The starting design is a 126-residue nanobody that sits against an Rrf2 family transcriptional regulator from Holophagaceae, using all three CDR loops and part of its framework.

Target: MPIFSLSVFYAFRTLGHLRGPGEGWVRVEILSERTAAPGPFLAKVLQALQKAGVVDSLRGRNGGFRLRVAPTGLPLAAIVDALDGTGWRHACLLGVGTCTGRAGCPAEACCRDLRDKLVAELERLTVADLGPILAAAPLQEAAVQMGA

Starting design: DVQLVESGGGLVQAGGSLRLSCAASGFTSDIVVDYWGRQAPGKGREWVSGIDVSSGSTAYASSVKGRFTISRDNAKNTLYLQMNNLKPEDTALYYCVKASEYEDDSGNYYKSTRYWGQGTQVTVSS

The predicted pose of the binder on its target:
């Protein structure tokens, strides 16, 4: 099971292929081909990011999507916030609920430390890092739940 | 030699307004984007708003969209955040970030350097 929602999973695979606001637009069909993501689902993810103010869209045959600011200005945590809200920052890593530090949780300290490190890394990494990551780690088939 | 100094924080009643400034000096790198982040007590850093230096294009976190406005004054090398209709959940240390990009030696990808301010406290009372 991925740590993040399916939308975040595909956002991370997709946003590295987008360009900044002074550059050209990228059509969803091109992004679908490059990411092996179903076009209609990817369009929904990109529309959610557009509503969240992360990307711009332009209709028409010369349109598509692009980032609203340069990639280095968009920490990956901001992308997760845009798609899933901020609850992931406090979620139980075992998936059973929200981690409130209540007494009696045997995993509390370890889960807090791991979650805090994850949050810190997603604040350190930006959309600018997604391209190099994808270049170093070739795409594998997405979890079969999207295209199968 | 790069310095970012935030100012304009303070205590304000809910529904009120504040304007934050981030004065920058000592920059010799090509900055491509500025942004504001915030850190509430006991929480990680949260991205708030960014502005692209060359195009002026802006982006906002959903929690602040419609209430906050980011802007730049290039002549003064100053970044601003106008915060309206403030809520108690906006209480945080607000910091500015300026980021540069450049290609590495191989020309295969961009690297970035981010410069961070120390932050200015905003406290919104109910």

Residues are numbered sequentially along each chain, not by an antibody scheme, and belong to the binder unless marked as the target's. Every structure and binding outcome here comes from prediction rather than measurement.

The interface centers on the target loop from R68 to P75. CDR1 rests on it through V32, V33 and Y35, with framework W47 alongside. CDR2 hydrogen-bonds to target R68 and A70 and covers target P21, while CDR3 gathers around target T72 and reaches target R124 and P132.

S55N with T58G, compared with the starting design, is predicted to reduce affinity sharply. In CDR2, S55 originally lies against target P21 and the backbone of T58 hydrogen-bonds to target R68, but the mutant has no reliable placement. Glycine may loosen that backbone, although the pair leaves the cause open.

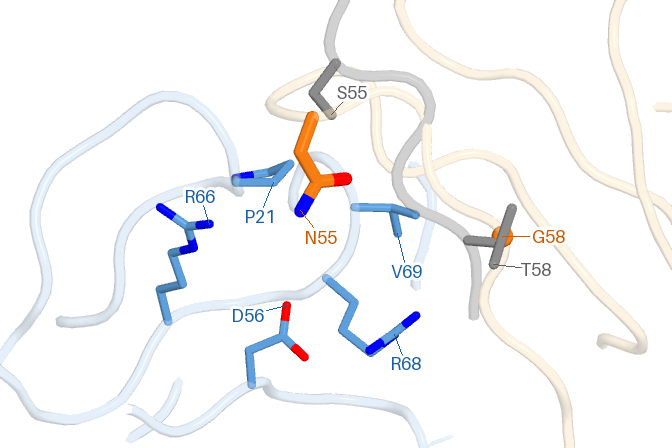
T58G and S55N laid onto the earlier pose near target P21 and R68, with old side chains gray, new ones orange and target residues blue. The close-ups each come from a single predicted structure, whose polar contacts are dashed; some don't hold up in repeat predictions, and the text doesn't count them.

The I51M and S112E design is expected to bind far less tightly than the current lead, still the starting design. I51 only grazes target V69, whereas S112 in CDR3 hydrogen-bonds to target T72. With both replaced, no convincing complex forms, and either mutation could be responsible.

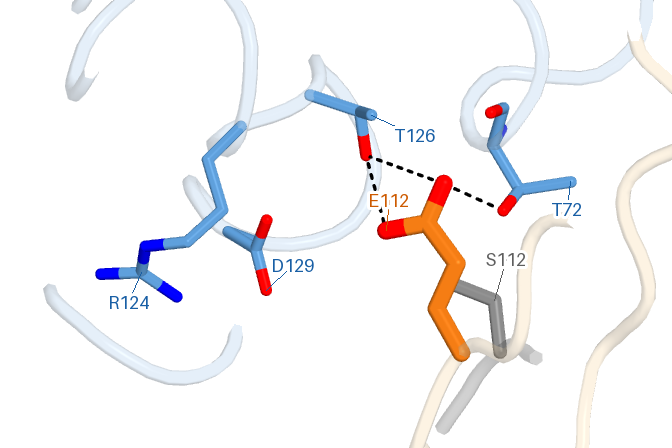
S112E with target T72, R124, T126 and D129.

Computationally, the binder carrying D52Y and Y109W compares very unfavorably with the current lead. D52 fits against target P21 and V69 and hydrogen-bonds to the backbone of target A70, while Y109 meets target P132. The mutant's position is uncertain. A bulky ring may not fit where the short aspartate sits, though the tryptophan could also contribute.

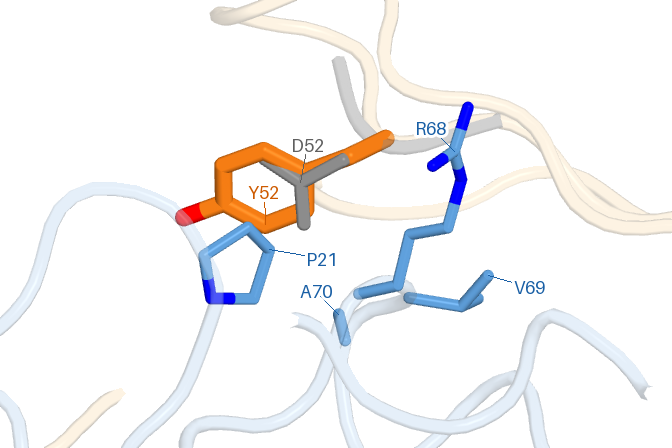
D52Y with target P21, V69 and A70.

The S57D design is a much weaker predicted binder than the current lead. S57 in CDR2 touches target P21 and hydrogen-bonds to the backbone of target R68. Aspartate adds a charge and cannot donate a hydrogen bond as serine does, which may explain why no dependable binding mode emerges.

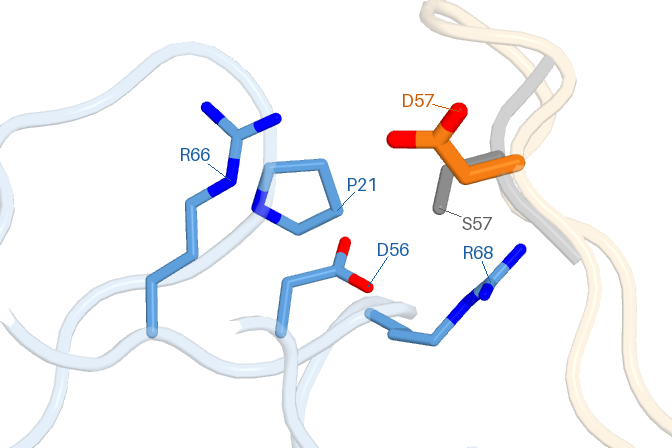
S57D with target P21, D56, R66 and R68.

V32F is predicted to lower affinity greatly relative to the current lead. V32 in CDR1 rests against target A70, a contact between two small nonpolar side chains. The mutant cannot be placed with confidence, suggesting too little room for a phenyl ring.

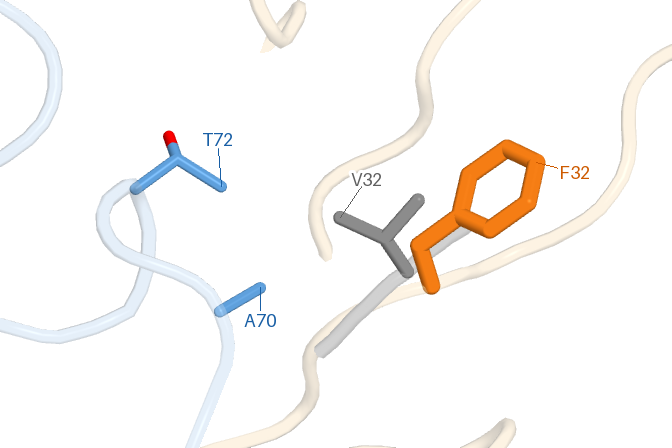
V32F laid onto the earlier pose beside target A70 and T72.

With T58I, the modelled nanobody binds far less tightly than the current lead and has no settled orientation. T58 bonds to target R68 through its backbone, which isoleucine also has, so that contact alone does not explain the loss. Threonine may help hold this stretch of CDR2 in shape, a role glycine could also fail to fill.

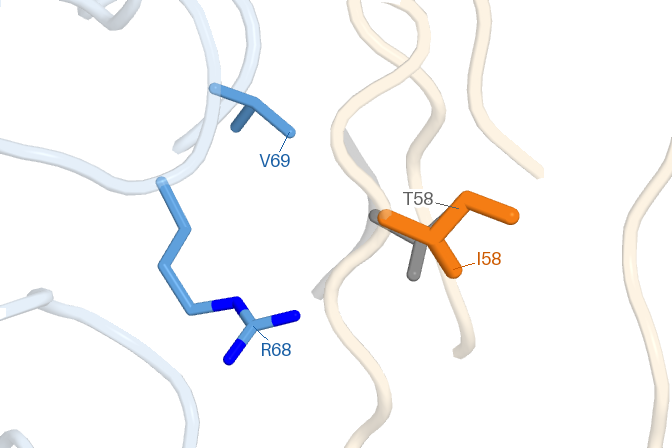
T58I with target R68 and V69.

In the calculations, G50S with S55N compares favorably with the current lead. G50 barely reaches target V69, but S50 contacts target G73 and hydrogen-bonds to its backbone. N55 stays against target P21. Elsewhere, W47 and K65 gain hydrogen bonds to target E123 and A52 respectively, while Y35 draws away from target G73 and P75. A small hydroxyl anchoring the target loop is a plausible cause, though neither mutation is tested alone. Both are carried forward.

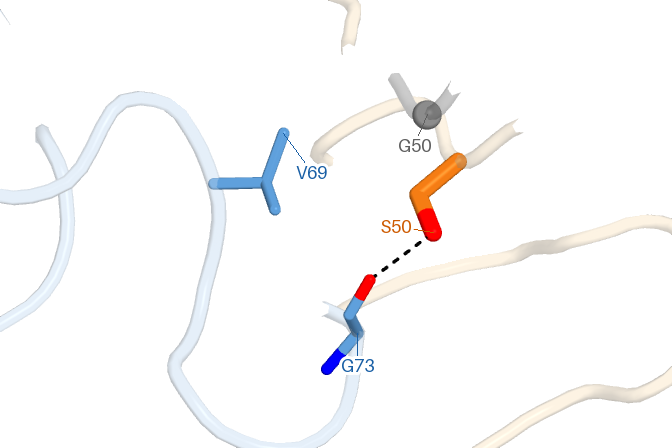
G50S with target V69 and G73.

The A99K and Y110V design is computed to be a far weaker binder than the new lead. In that lead's CDR3, A99 sits against target T72 and Y110 against target P132. The mutant yields no trustworthy complex, perhaps because lysine crowds a small site, because valine lacks the ring's reach, or both.

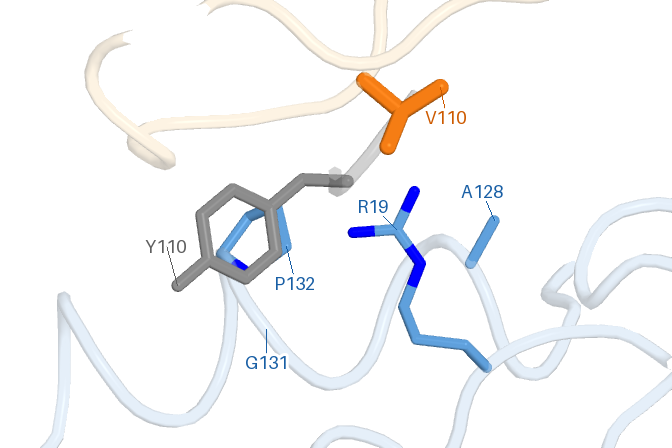
Y110V laid onto the earlier pose near target R19, A128, G131 and P132.

S112L, compared with the current lead, is predicted to reduce affinity severely. S112 lies against target T72, and with leucine the nanobody's placement becomes unreliable. In this setting, the site appears to accommodate a small polar group better than a branched hydrocarbon.

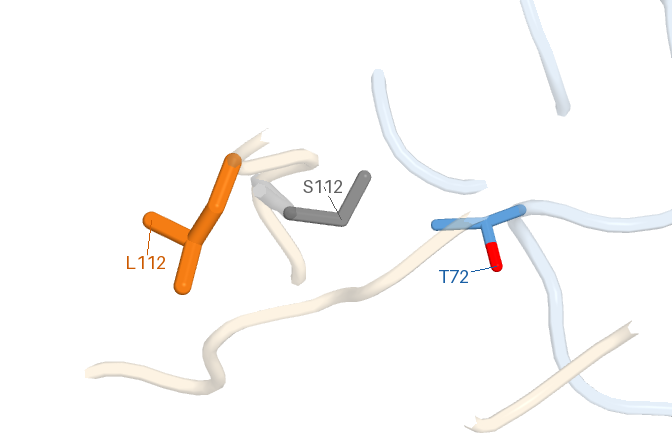
S112L beside target T72.

The S50R design is expected to bind much less tightly than the current lead. It removes the hydroxyl that bonds to the backbone of target G73, and no clear binding mode remains. Arginine is probably too long for a space that accepts glycine or serine.

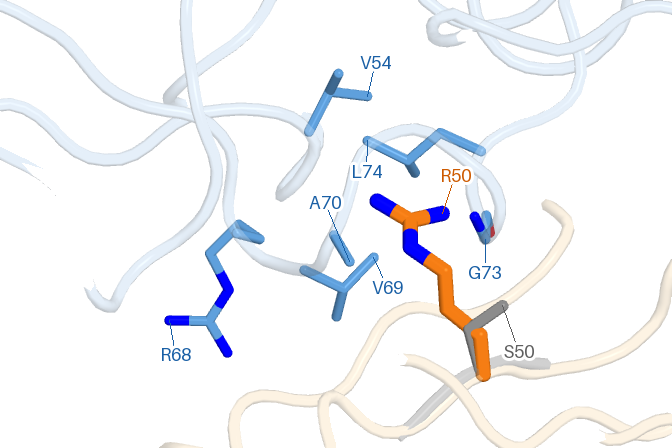
S50R laid onto the earlier pose near target V69, G73 and L74.

Computationally, the binder carrying S50R and D52S also fares far worse than the current lead. It gives up the side chains that bond to the backbone of target G73 and A70, and its position is poorly defined. Any room freed at position 52 is evidently not enough to rescue the arginine.

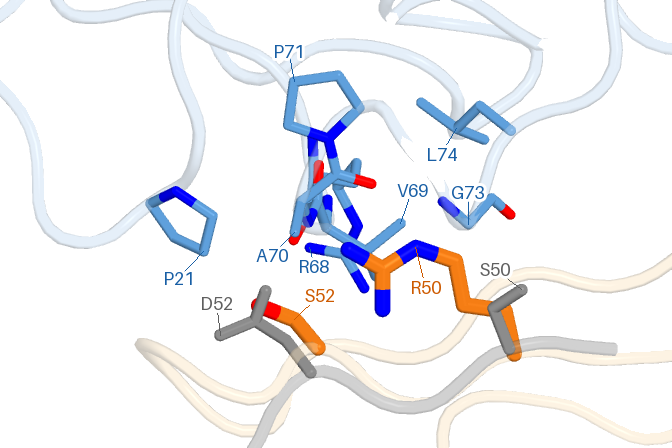
S50R and D52S laid onto the earlier pose near target P21, A70 and G73.

The I51R and E103D design is a stronger predicted binder than the current lead. R51 in CDR2 only brushes target V69, as isoleucine does, and neither acid at CDR3 position 103 makes a lasting target contact. The contacts do not explain the gain. Both mutations are kept.

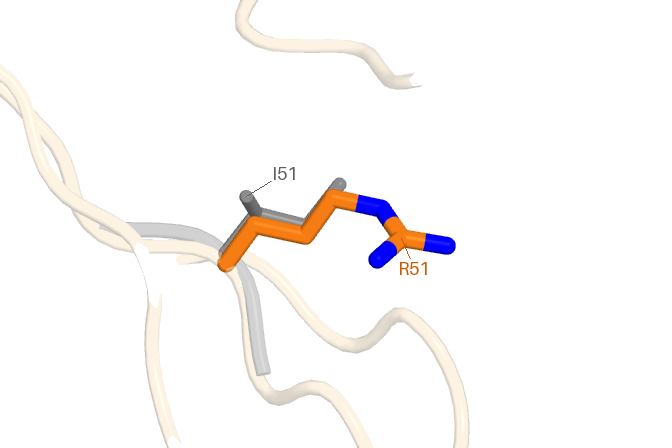
I51R, with no target residue close enough to be drawn.

Y35M is predicted to enhance affinity over the current lead, and it is carried forward. Both side chains at this CDR1 position only skim target T72 and G73. Elsewhere, R114 trades its hydrogen bond to the backbone of target R124 for bonds to the backbone and side chain of target T72, while V33 loses contact with target T72 and Y109 with target G131. The benefit may be indirect, with the slimmer, flexible methionine letting CDR3 settle against the target loop.

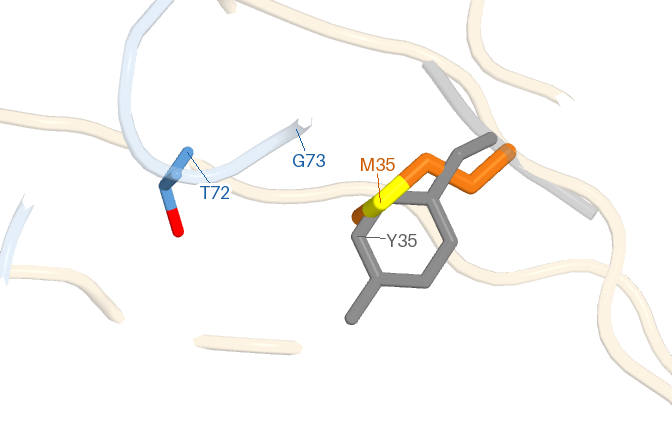
Y35M with target T72 and G73.

With E101S and N108D, the modelled nanobody binds about as tightly as the current lead, which stays unchanged. E101 in CDR3 contacts target T72 and bonds to its backbone, whereas S101 makes no steady contact. Position 108 makes none in either form. V33 regains target T72, so the glutamate's contribution seems small or replaceable.

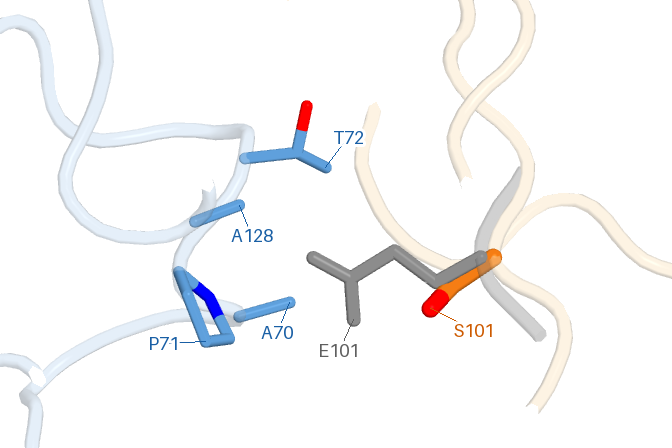
E101S with target A70, P71 and T72.

In the calculations, S112L, now made on the current lead, binds comparably to it and is not kept. The hydrogen bond from S112 to target T72 disappears, and leucine finds no lasting partner. The same mutation is very damaging before I51R, E103D and Y35M are present, so its cost depends on the background. The bonds from R114 to target T72 may now make the serine dispensable.

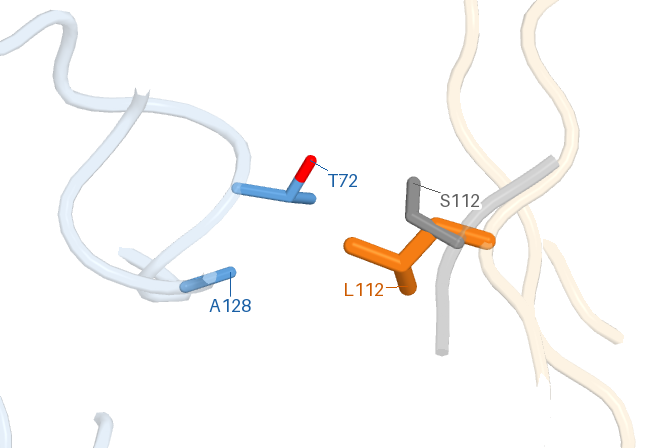
S112L with target T72 and A128.

The D52N and S54I design is computed to be a much weaker binder than the current lead. D52 bonds to the backbone of target A70, while S54 only grazes target P21, and the mutant has no credible placement. Asparagine is close to aspartate in size, so charge or hydrogen-bonding pattern may matter, but the added bulk of isoleucine could also be the cause.

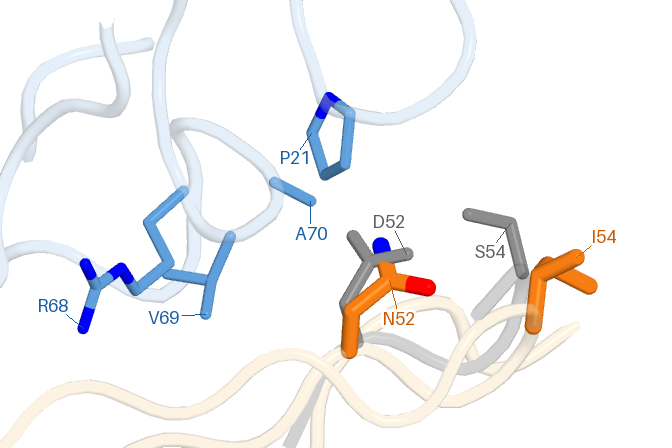
D52N and S54I with target P21, V69 and A70.

Y109M with S112H is predicted to preserve the current lead's affinity, and neither mutation is adopted. M109 lies against target P132 as tyrosine does, suggesting that nonpolar surface is enough there. H112 loses the serine's hydrogen bond and barely reaches target T72 and D129. E101 also lets go of target T72, while V33 returns to it.

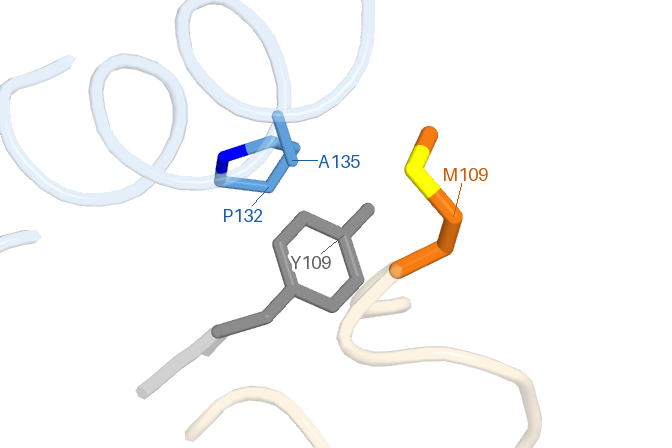
Y109M near target P132 and A135, with the old binder laid onto the new pose.

The Y110P design is expected to bind about as tightly as the current lead, which is retained. Y110 now rests on target P71, and proline gives up that contact. Y109 gains a hydrogen bond to the backbone of target G131 and V33 meets target T72, which may compensate.

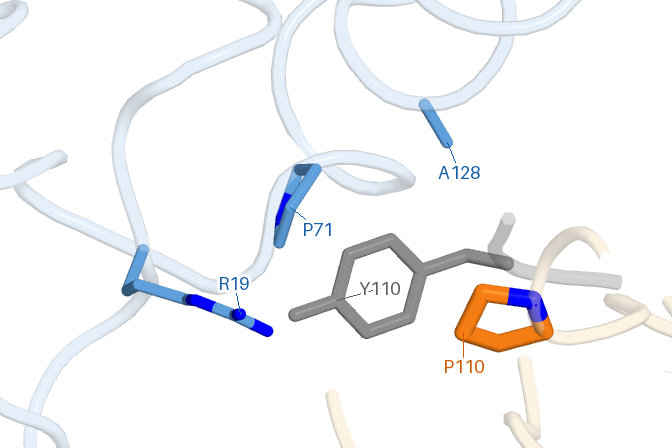
Y110P with target R19, P71 and A128.

The best design overall carries Y35M, G50S, I51R, S55N and E103D. It has a confidently modelled interface and is predicted to bind far better than the starting design.

Final design: DVQLVESGGGLVQAGGSLRLSCAASGFTSDIVVDMWGRQAPGKGREWVSSRDVSNGSTAYASSVKGRFTISRDNAKNTLYLQMNNLKPEDTALYYCVKASEYDDDSGNYYKSTRYWGQGTQVTVSS

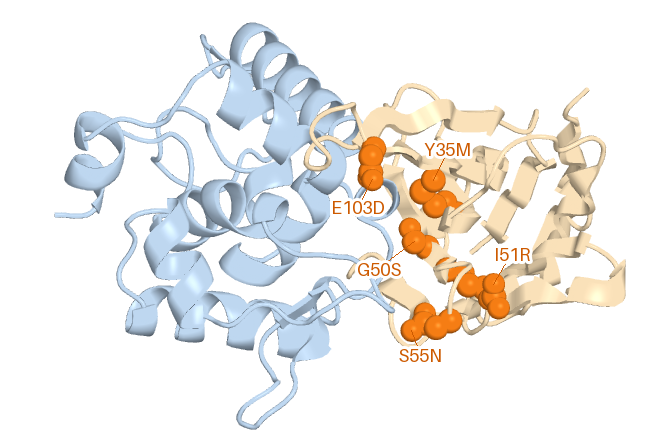
The whole final complex, with the target pale blue, the binder pale orange and the side chains that differ from the start as orange spheres.

The predictions favor a binder that meets the target's R68 to P75 loop with compact side chains and hydrogen bonds. CDR2 carries much of this, with serine at 50 for target G73, aspartate at 52 for target A70, and serine at 57 and threonine at 58 beside target R68. A small nonpolar residue at 32 suits target A70, W47 covers target P75 and A78, and R114 holds target T72, although W47 and R114 are never varied. Methionine is preferred to tyrosine at 35, while S50 with N55 and R51 with D103 are supported only as pairs.

The predictions disfavor bulk at 32 or 50, aspartate at 57 and isoleucine at 58. Every design that replaces D52 also fares badly, though always with a second mutation. CDR3 positions 101, 108, 109, 110 and 112 accept the substitutions tried on the best design without predicted gain, but S112L shows that such tolerance should not be assumed in a less developed interface.